# Redesigning a minibinder against a WYL domain-containing protein

The target is a WYL domain-containing protein from Pseudomonadota.

Target sequence: MNARRKIRLAYQDGSGSTSQRVVRPLGCFFWGQVWTLAAWCELRNDFRSFRIDRISSVNVLDAPIKNEPDKSLAQFLRKAGAPHL

Starting binder: QKYLSLEELEKIYENMSEFFVEPIELGKEKRPSSKKFKAALKKSKEIAKKLMKLFGSNVNPKNLYLAEEEYKKKGLKKNFLFGAFFFENQ

Backbone model:
Amino acid sequence: MNARRKIRLAYQDGSGSTSQRVVRPLGCFFWGQVWTLAAWCELRNDFRSFRIDRISSVNVLDAPIKNEPDKSLAQFLRKAGAPHL
Amino acid sequence: QKYLSLEELEKIYENMSEFFVEPIELGKEKRPSSKKFKAALKKSKEIAKKLMKLFGSNVNPKNLYLAEEEYKKKGLKKNFLFGAFFFENQ
């Protein structure tokens, strides 16, 4: 089983609060000053993008990512109006 | 065709911004020095390499898209840095 794995992020928001997020990483985007990690967020049951400079740790989990088209990179790009990327 | 128009970039930014966990400004308009542009590109490649190492060597990244339009053809001097790196195939 060489499937891609879910990850757990330790994320420190702008207020200094730290939280843990289990996500399916999809890609990274650069917006001219900051990078974001686009992912499917398990807790939110939705796509989320995180500032990479606010991720204090990443742990790879022993939890494979199942093939679920509604949670895929392709779906994320379609919702963003950017399927051509 | 690895380049985006300003209008395309702004539309993508607007649509993707609904997923940001916190506000992120689109970096536009300023023409960075050649050194600042190269440093930003180098840092973004380093971050991508760190994330690839964490997810394993079998992640096949998409090409990094640079939204540096060749404005010399149009006489404009705007530089926009946009990049994307993917952990799965689309």

Every structure and outcome here is a computer prediction, and no binding was measured.

## 1. F19L, S44L, F82I

Binder F19, in the first helix, rests against target F47, R48, F76 and K79. Binder S44 meets target W35, and binder F82 meets target F29, W31 and L85. How do these replacements affect the predicted thermodynamic favourability of binding?

It goes down sharply. Binder L44 still meets target W35, but L19 keeps only target F47 and a backbone bond to S49, while I82 turns to target F30. Losing two broad aromatic surfaces probably hurts.

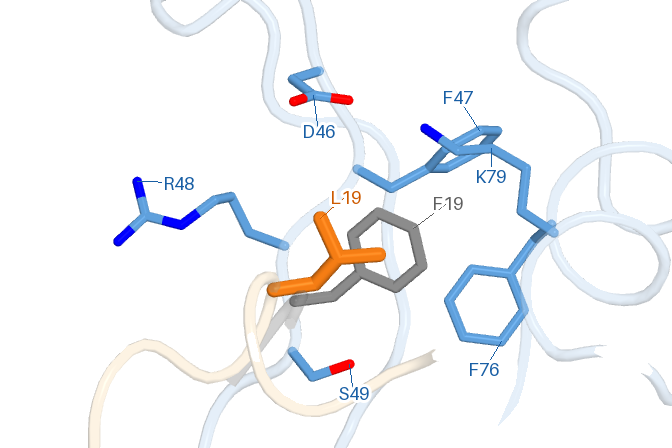
F19L beside target F47, R48, F76 and K79, with the old side chain gray, the new one orange and the target blue. The close-ups each come from a single predicted structure, whose polar contacts are dashed; the description keeps to bonds found in a majority of the models.

## 2. E8S, F20Y, E22W

Binder E8 has no lasting contact. In the loop after the first helix, F20 touches target W31 and S49, while E22 hydrogen-bonds to target Y11 and forms salt bridges with R51 and R54. Would this variant be predicted to bind more weakly than the parent sequence, or more strongly?

Far more weakly, most likely. No reliable complex emerges. Tryptophan cannot form salt bridges, making E22W a plausible cause.

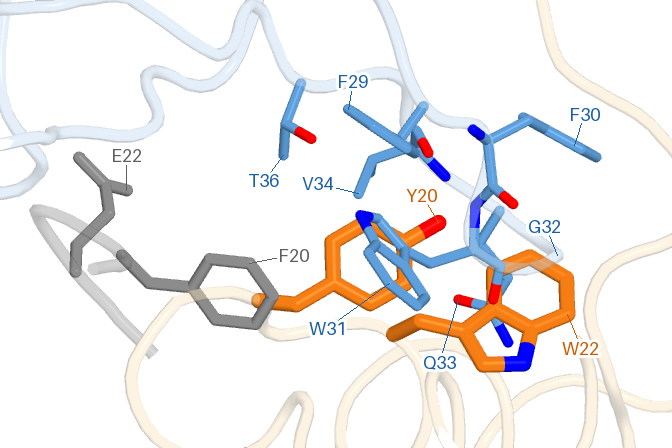
E22W and F20Y laid onto the parent's pose, near target W31, Q33 and V34.

## 3. L26Q, A84M, F85W

Binder L26 grazes target W31. On the binder's second strand, A84 touches target F29, and F85 pairs its backbone with target C28. Would these replacements be a predicted gain or loss for binding?

A loss. Binder M84 adds target L85 and W85 reaches target W35, but binder G27 loses its backbone bond to target W31. The added bulk may unsettle neighbouring contacts.

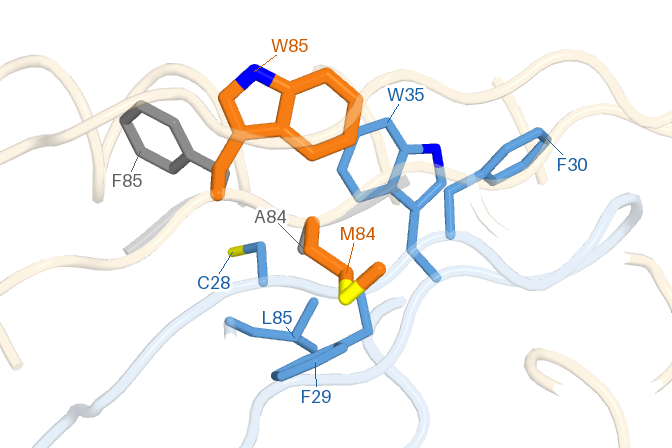
F85W and A84M with target C28, F29, W35 and L85.

## 4. F85Y, F86L

Binder F85 bonds to the backbone of target C28, and binder F86 lies against target F29, L73, L77 and L85. True or false: this variant is predicted to bind less well than the parent sequence.

False; it is expected to bind about as well. Binder Y85 adds target W35, while L86 keeps only target F29 and L73, so the effects may cancel. Neither replacement is kept.

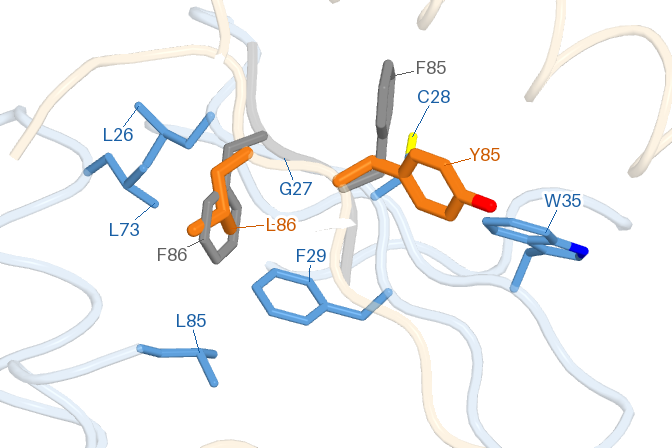
F86L and F85Y with target C28, F29, W35 and L73.

## 5. F19G, F85H, F87W

Binder F19 covers target F47 and F76, and F85 pairs with target C28. Binder F87 lies along target P25 to C28, its backbone bonded to target R4 and L26. What happens to the predicted favourability of binding?

It falls steeply, and the model cannot place the binder reliably. Glycine presumably leaves a gap and loosens the helix, while tryptophan may be too large at 87.

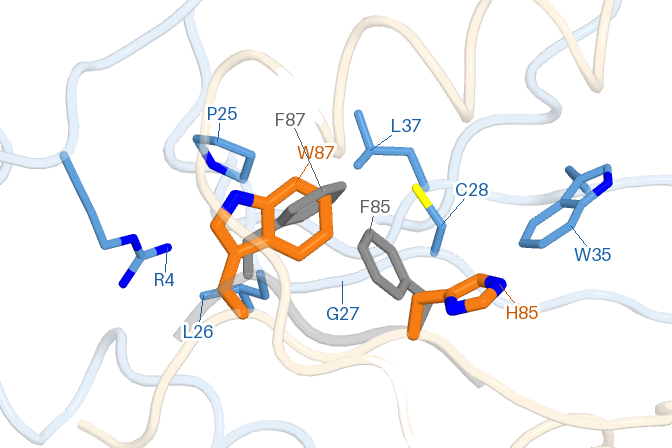
F87W and F85H near target R4, P25, L26 and C28.

## 6. E22Q, I24V, L64S

Binder E22 pairs with target R51 and R54, I24 touches target W31, V34 and R51, and L64 brushes target W35. Is predicted binding weaker or stronger than for the parent sequence?

Much weaker, most likely. The binder shifts, and none of the new residues holds a contact. Glutamine has glutamate's shape without its charge, which suggests that the charge matters.

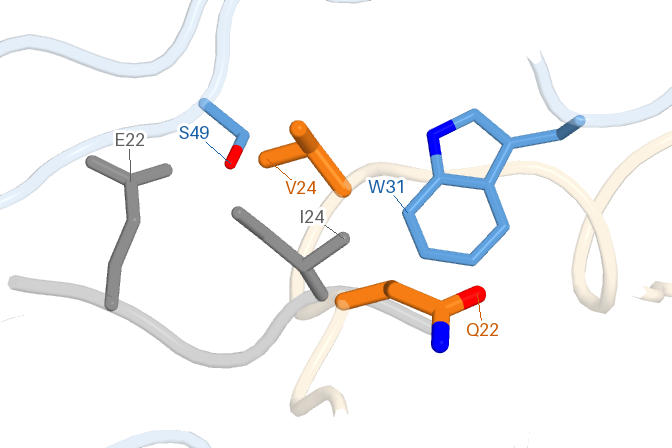
E22Q and I24V near target W31 and S49, with the old binder laid onto the new pose.

## 7. I12V, F19L, L81I

Binder I12 touches target A82, and F19 covers target F47, R48, F76 and K79. Binder L81 meets target F30 and bonds to the backbone of G32. Is this a predicted gain or loss?

A large loss. Binder V12 moves to target A80, and I81 drops the bond to target G32. Binder L19 again gives up target R48, F76 and K79, suggesting that leucine cannot span this patch.

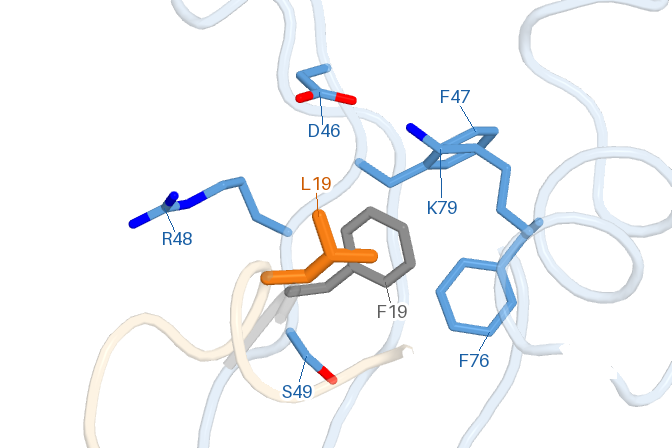
F19L with target F47, R48, F76 and K79.

## 8. Y13M, I47W, F87N

Binder Y13 touches target W31, I47 touches target W35, and F87 lines target P25 to C28. True or false: predicted binding falls below that of the parent sequence.

True, and by far. No dependable arrangement is found. Polar asparagine probably suits the nonpolar surface at 87 poorly, though the other replacements may contribute.

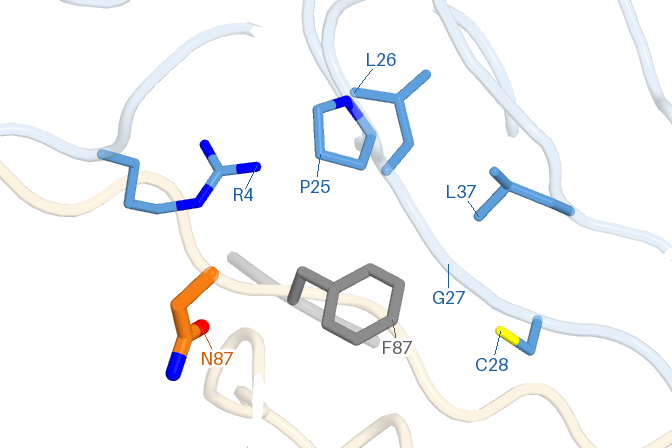
F87N laid onto the parent's pose, beside target P25, L26 and C28.

## 9. E22R, F82H, F86R

Binder E22 faces target R51 and R54. Binder F82 and F86 share target F29 and L85. How is the predicted favourability of binding affected?

It drops greatly, and the binder moves. Its R22 holds no contact, H82 shifts to target F30, W31 and G32, and R86 keeps only target L73. Positive charge likely suits neither the target's arginines nor its leucine patch.

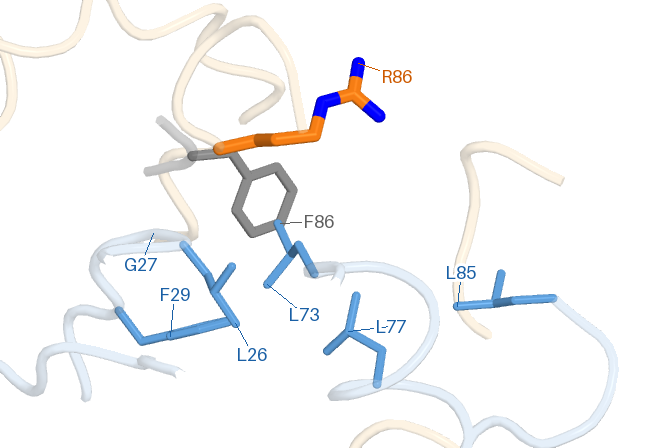
F86R with target F29, L73, L77 and L85.

## 10. L9Y, E22R, S44P

Binder L9 skims target W31, E22 pairs with target R51 and R54, and S44, in the second helix, touches target W35. Would predicted binding be weaker or stronger?

Far weaker, most likely. The binder repositions, and although its P44 adds target F30, R22 again finds no partner. Charge repulsion is a likely cause, and proline may also distort the helix.

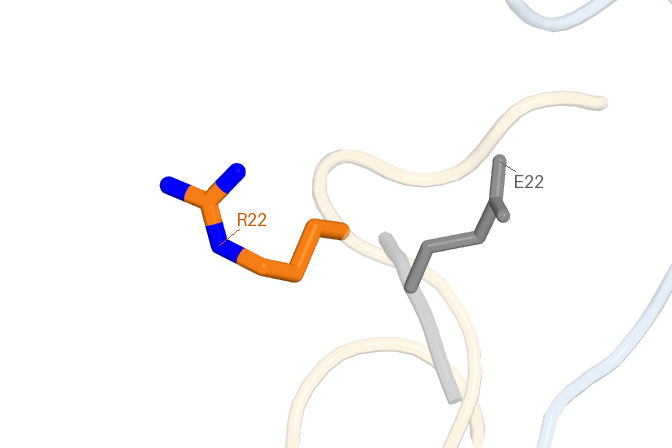
E22R with the old binder laid onto the new pose, and no target residue close enough to draw.

## 11. E22H, F82Y, F86L

Binder E22 engages target Y11, R51 and R54, while F82 and F86 both touch target F29 and L85. Does the model predict a gain or a loss?

A heavy loss. In a shifted pose, binder H22 touches only target D13, and both Y82 and L86 leave target F29 and L85. Since F86L is tolerated alongside F85Y, the other replacements are likelier causes.

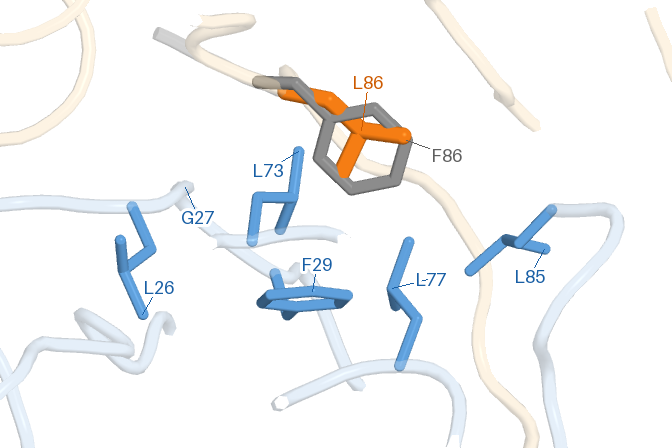
F86L near target F29, L73, L77 and L85.

## 12. V21D, G27Y, L81F

Binder V21 nestles among target Y11, R48, S49 and F50. Binder G27 bonds to the backbone of target W31, and L81 touches target F30 and G32. True or false: the variant is predicted to bind less well than the parent sequence.

True. Binder D21 forms salt bridges with target R21, R44 and R48, but binder E22 loses its partners. Binder Y27 loses the backbone bond, and F81 leaves target F30. The new charge pairs apparently cannot repay these losses.

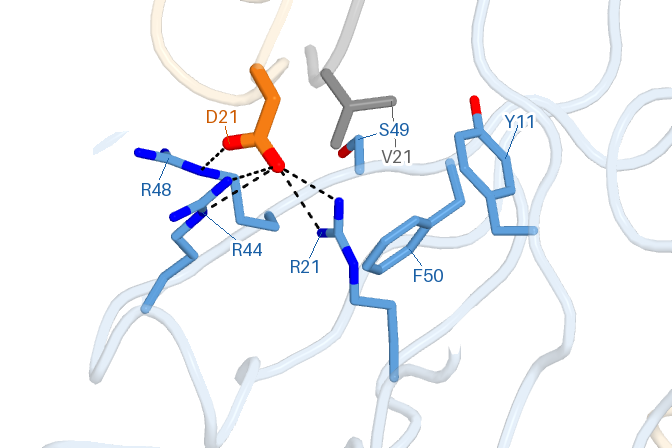
V21D with target Y11, R21, R44 and R48.

## 13. Y13I, L51I, E88R

Binder Y13 touches target W31, and L51 touches target C28 and I52. Near the binder's end, E88 forms a salt bridge with target R4 and bonds to the backbone of L73. How does the predicted favourability of binding respond?

It goes down sharply. Both isoleucines keep the old partners, but binder R88 only grazes target R4. Turning attraction into repulsion is the likeliest explanation.

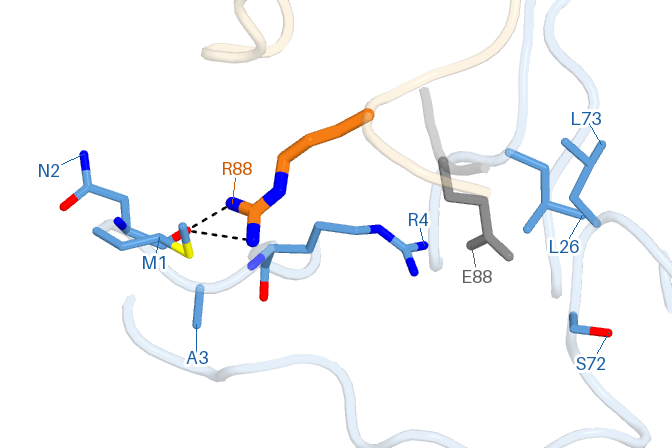
E88R with target R4, S72 and L73.

## 14. F20Y, F86L, F87V

Binder F20 touches target W31 and S49, F86 meets the target's leucine patch, and F87 lines target P25 to C28. Would this variant be predicted to bind more weakly or more strongly?

Much more weakly, most likely, with no trustworthy complex. Valine may be too short at 87. F20Y also appears in variant 2, which likewise finds no pose, so its hydroxyl could be responsible.

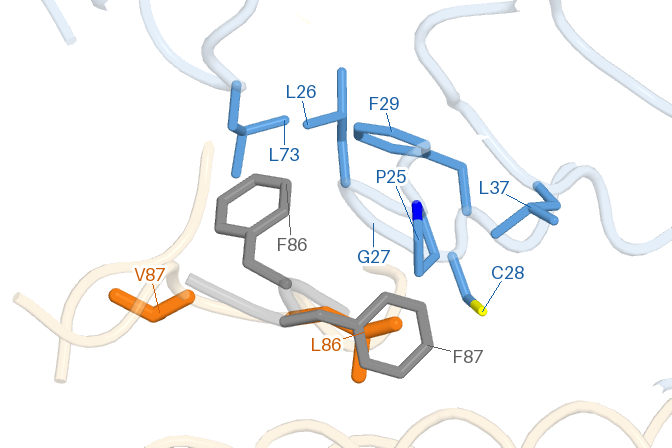
F87V and F86L near target P25, L26, F29 and L73.

## 15. F19V, Y65F, G83K

Binder F19 covers target F47 and F76, Y65 touches target L85, and G83 pairs its backbone with target F30. Are these replacements a predicted gain or loss?

A loss. Binder K83 keeps the backbone bond and leans on target F30, but V19 and F65 hold no contacts. Valine seems too small to replace the ring at 19.

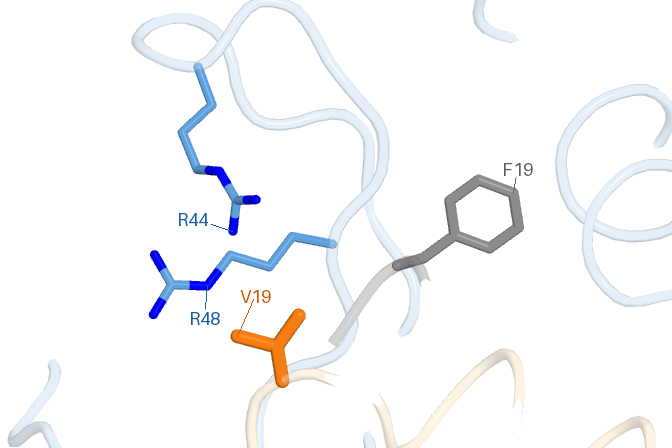
F19V near target R44 and R48, with the old binder laid onto the new pose.

## 16. A48I, G83M

Binder A48, in the second helix, has no lasting contact, and G83 offers only its backbone bond to target F30. True or false: predicted binding falls below that of the parent sequence.

False; it is expected to bind better. Binder I48 reaches target C28, W35 and I52, while M83 keeps the bond and also meets target W35. Together they probably fill empty space around that tryptophan. This variant becomes the parent sequence.

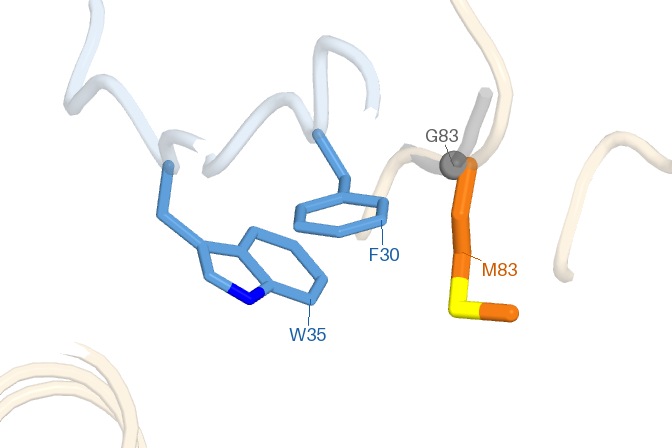
G83M with target F30 and W35.

## 17. F19Y, A40R, F85V

Binder F19 covers target F47, R48, F76 and K79, and A40 touches target D53. Binder F85 pairs with target C28 and now touches W35. How is the predicted favourability of binding affected?

It goes up. Binder Y19 keeps all but target K79, and V85 keeps both partners. Binder R40 bonds to the backbone of target Q33 and touches V34 and D53, despite the like charge of target R51 nearby. Its reach may help, as may valine's preference for strands. All three replacements join the parent sequence.

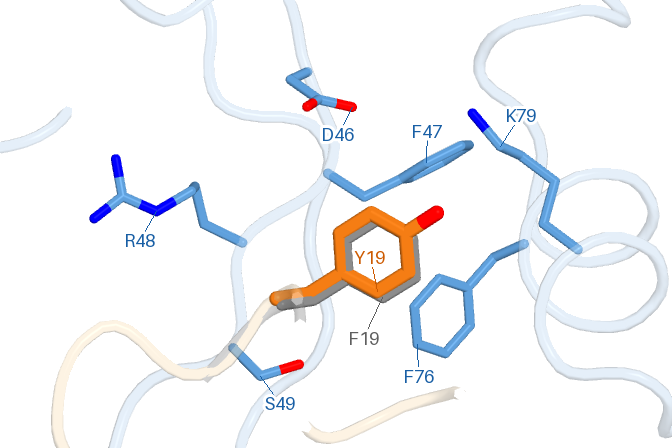
F19Y with target F47, R48, S49 and F76.

## 18. F20G, E22A, F55M

Binder F20 touches target W31 and S49, and E22 engages target Y11, R51 and R54. Binder F55 rests against target R4, R5, I7 and P25. Is predicted binding weaker or stronger than for the parent sequence?

Far weaker, most likely. Binder G20 only brushes target R48, A22 holds nothing, and M55 keeps only target P25. Binder V21 also loses its backbone bond to target S49, suggesting that the loop has lost its anchors.

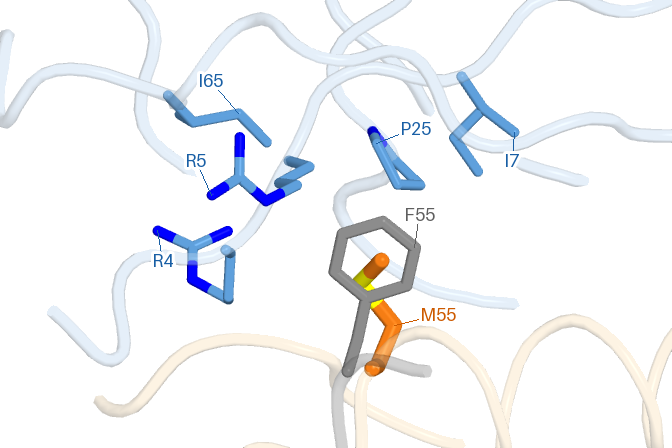
F55M with target R4, R5, I7 and P25.

## 19. R31L, F55Y, F87L

Binder R31 touches target Q33, F55 meets target R4, R5, I7 and P25, and F87 lines target P25 to C28. Would these replacements be a predicted gain or loss?

A gain. Binder L31 still touches target Q33, and Y55 adds a hydrogen bond to the backbone of target R5. Binder L87 covers less surface, but keeps its backbone bond to target L26 and forms one to R4. The added bonds may explain the gain, though no replacement is isolated. All three are kept.

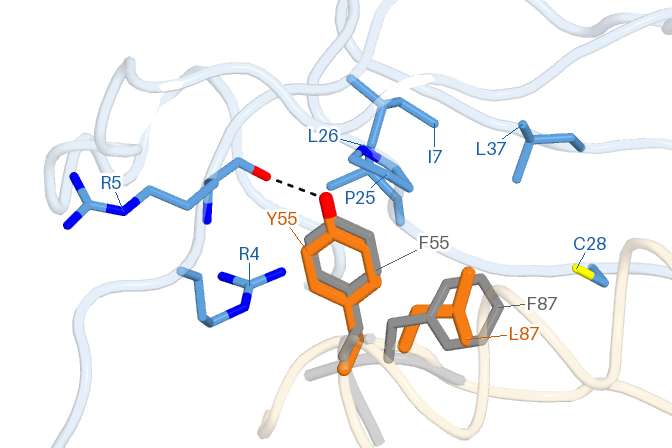
F87L and F55Y with target R4, R5, P25 and L26.

## What this target wants from a binder

Variant 19 is the best design, predicted to bind far better than the start. It carries F19Y, R31L, A40R, A48I, F55Y, G83M, F85V and F87L.

Final binder: QKYLSLEELEKIYENMSEYFVEPIELGKEKLPSSKKFKARLKKSKEIIKKLMKLYGSNVNPKNLYLAEEEYKKKGLKKNFLFMAVFLENQ

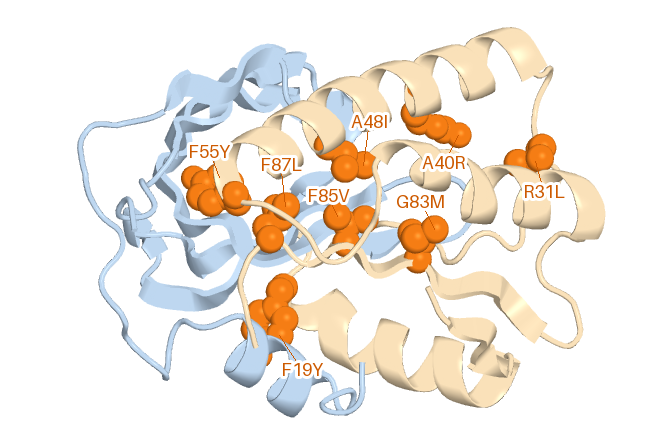
The final complex, with the target pale blue, the binder pale orange and the changed side chains as orange spheres.

The predictions favor a binder whose backbone at 83, 85 and 87 pairs with the target's L26 to F30 strand, and at 19 and 21 with target S49. Nonpolar side chains at binder 48, 83 and 85 surround target W35, and leucine or phenylalanine suits binder 87.

They also favor aromatic rings: binder 19 against target F47 and F76, binder phenylalanines 20 and 82 against target W31, and binder 55, as tyrosine, beside target R5 and P25. Binder glutamates 22 and 88 belong opposite target R54 and R4.

Although the replacements come in groups and individual effects remain uncertain, the predictions disfavor removing or reversing those negative charges, shrinking the ring at binder 19, putting charge at binder 21 or 86, and using tryptophan, asparagine or valine at binder 87.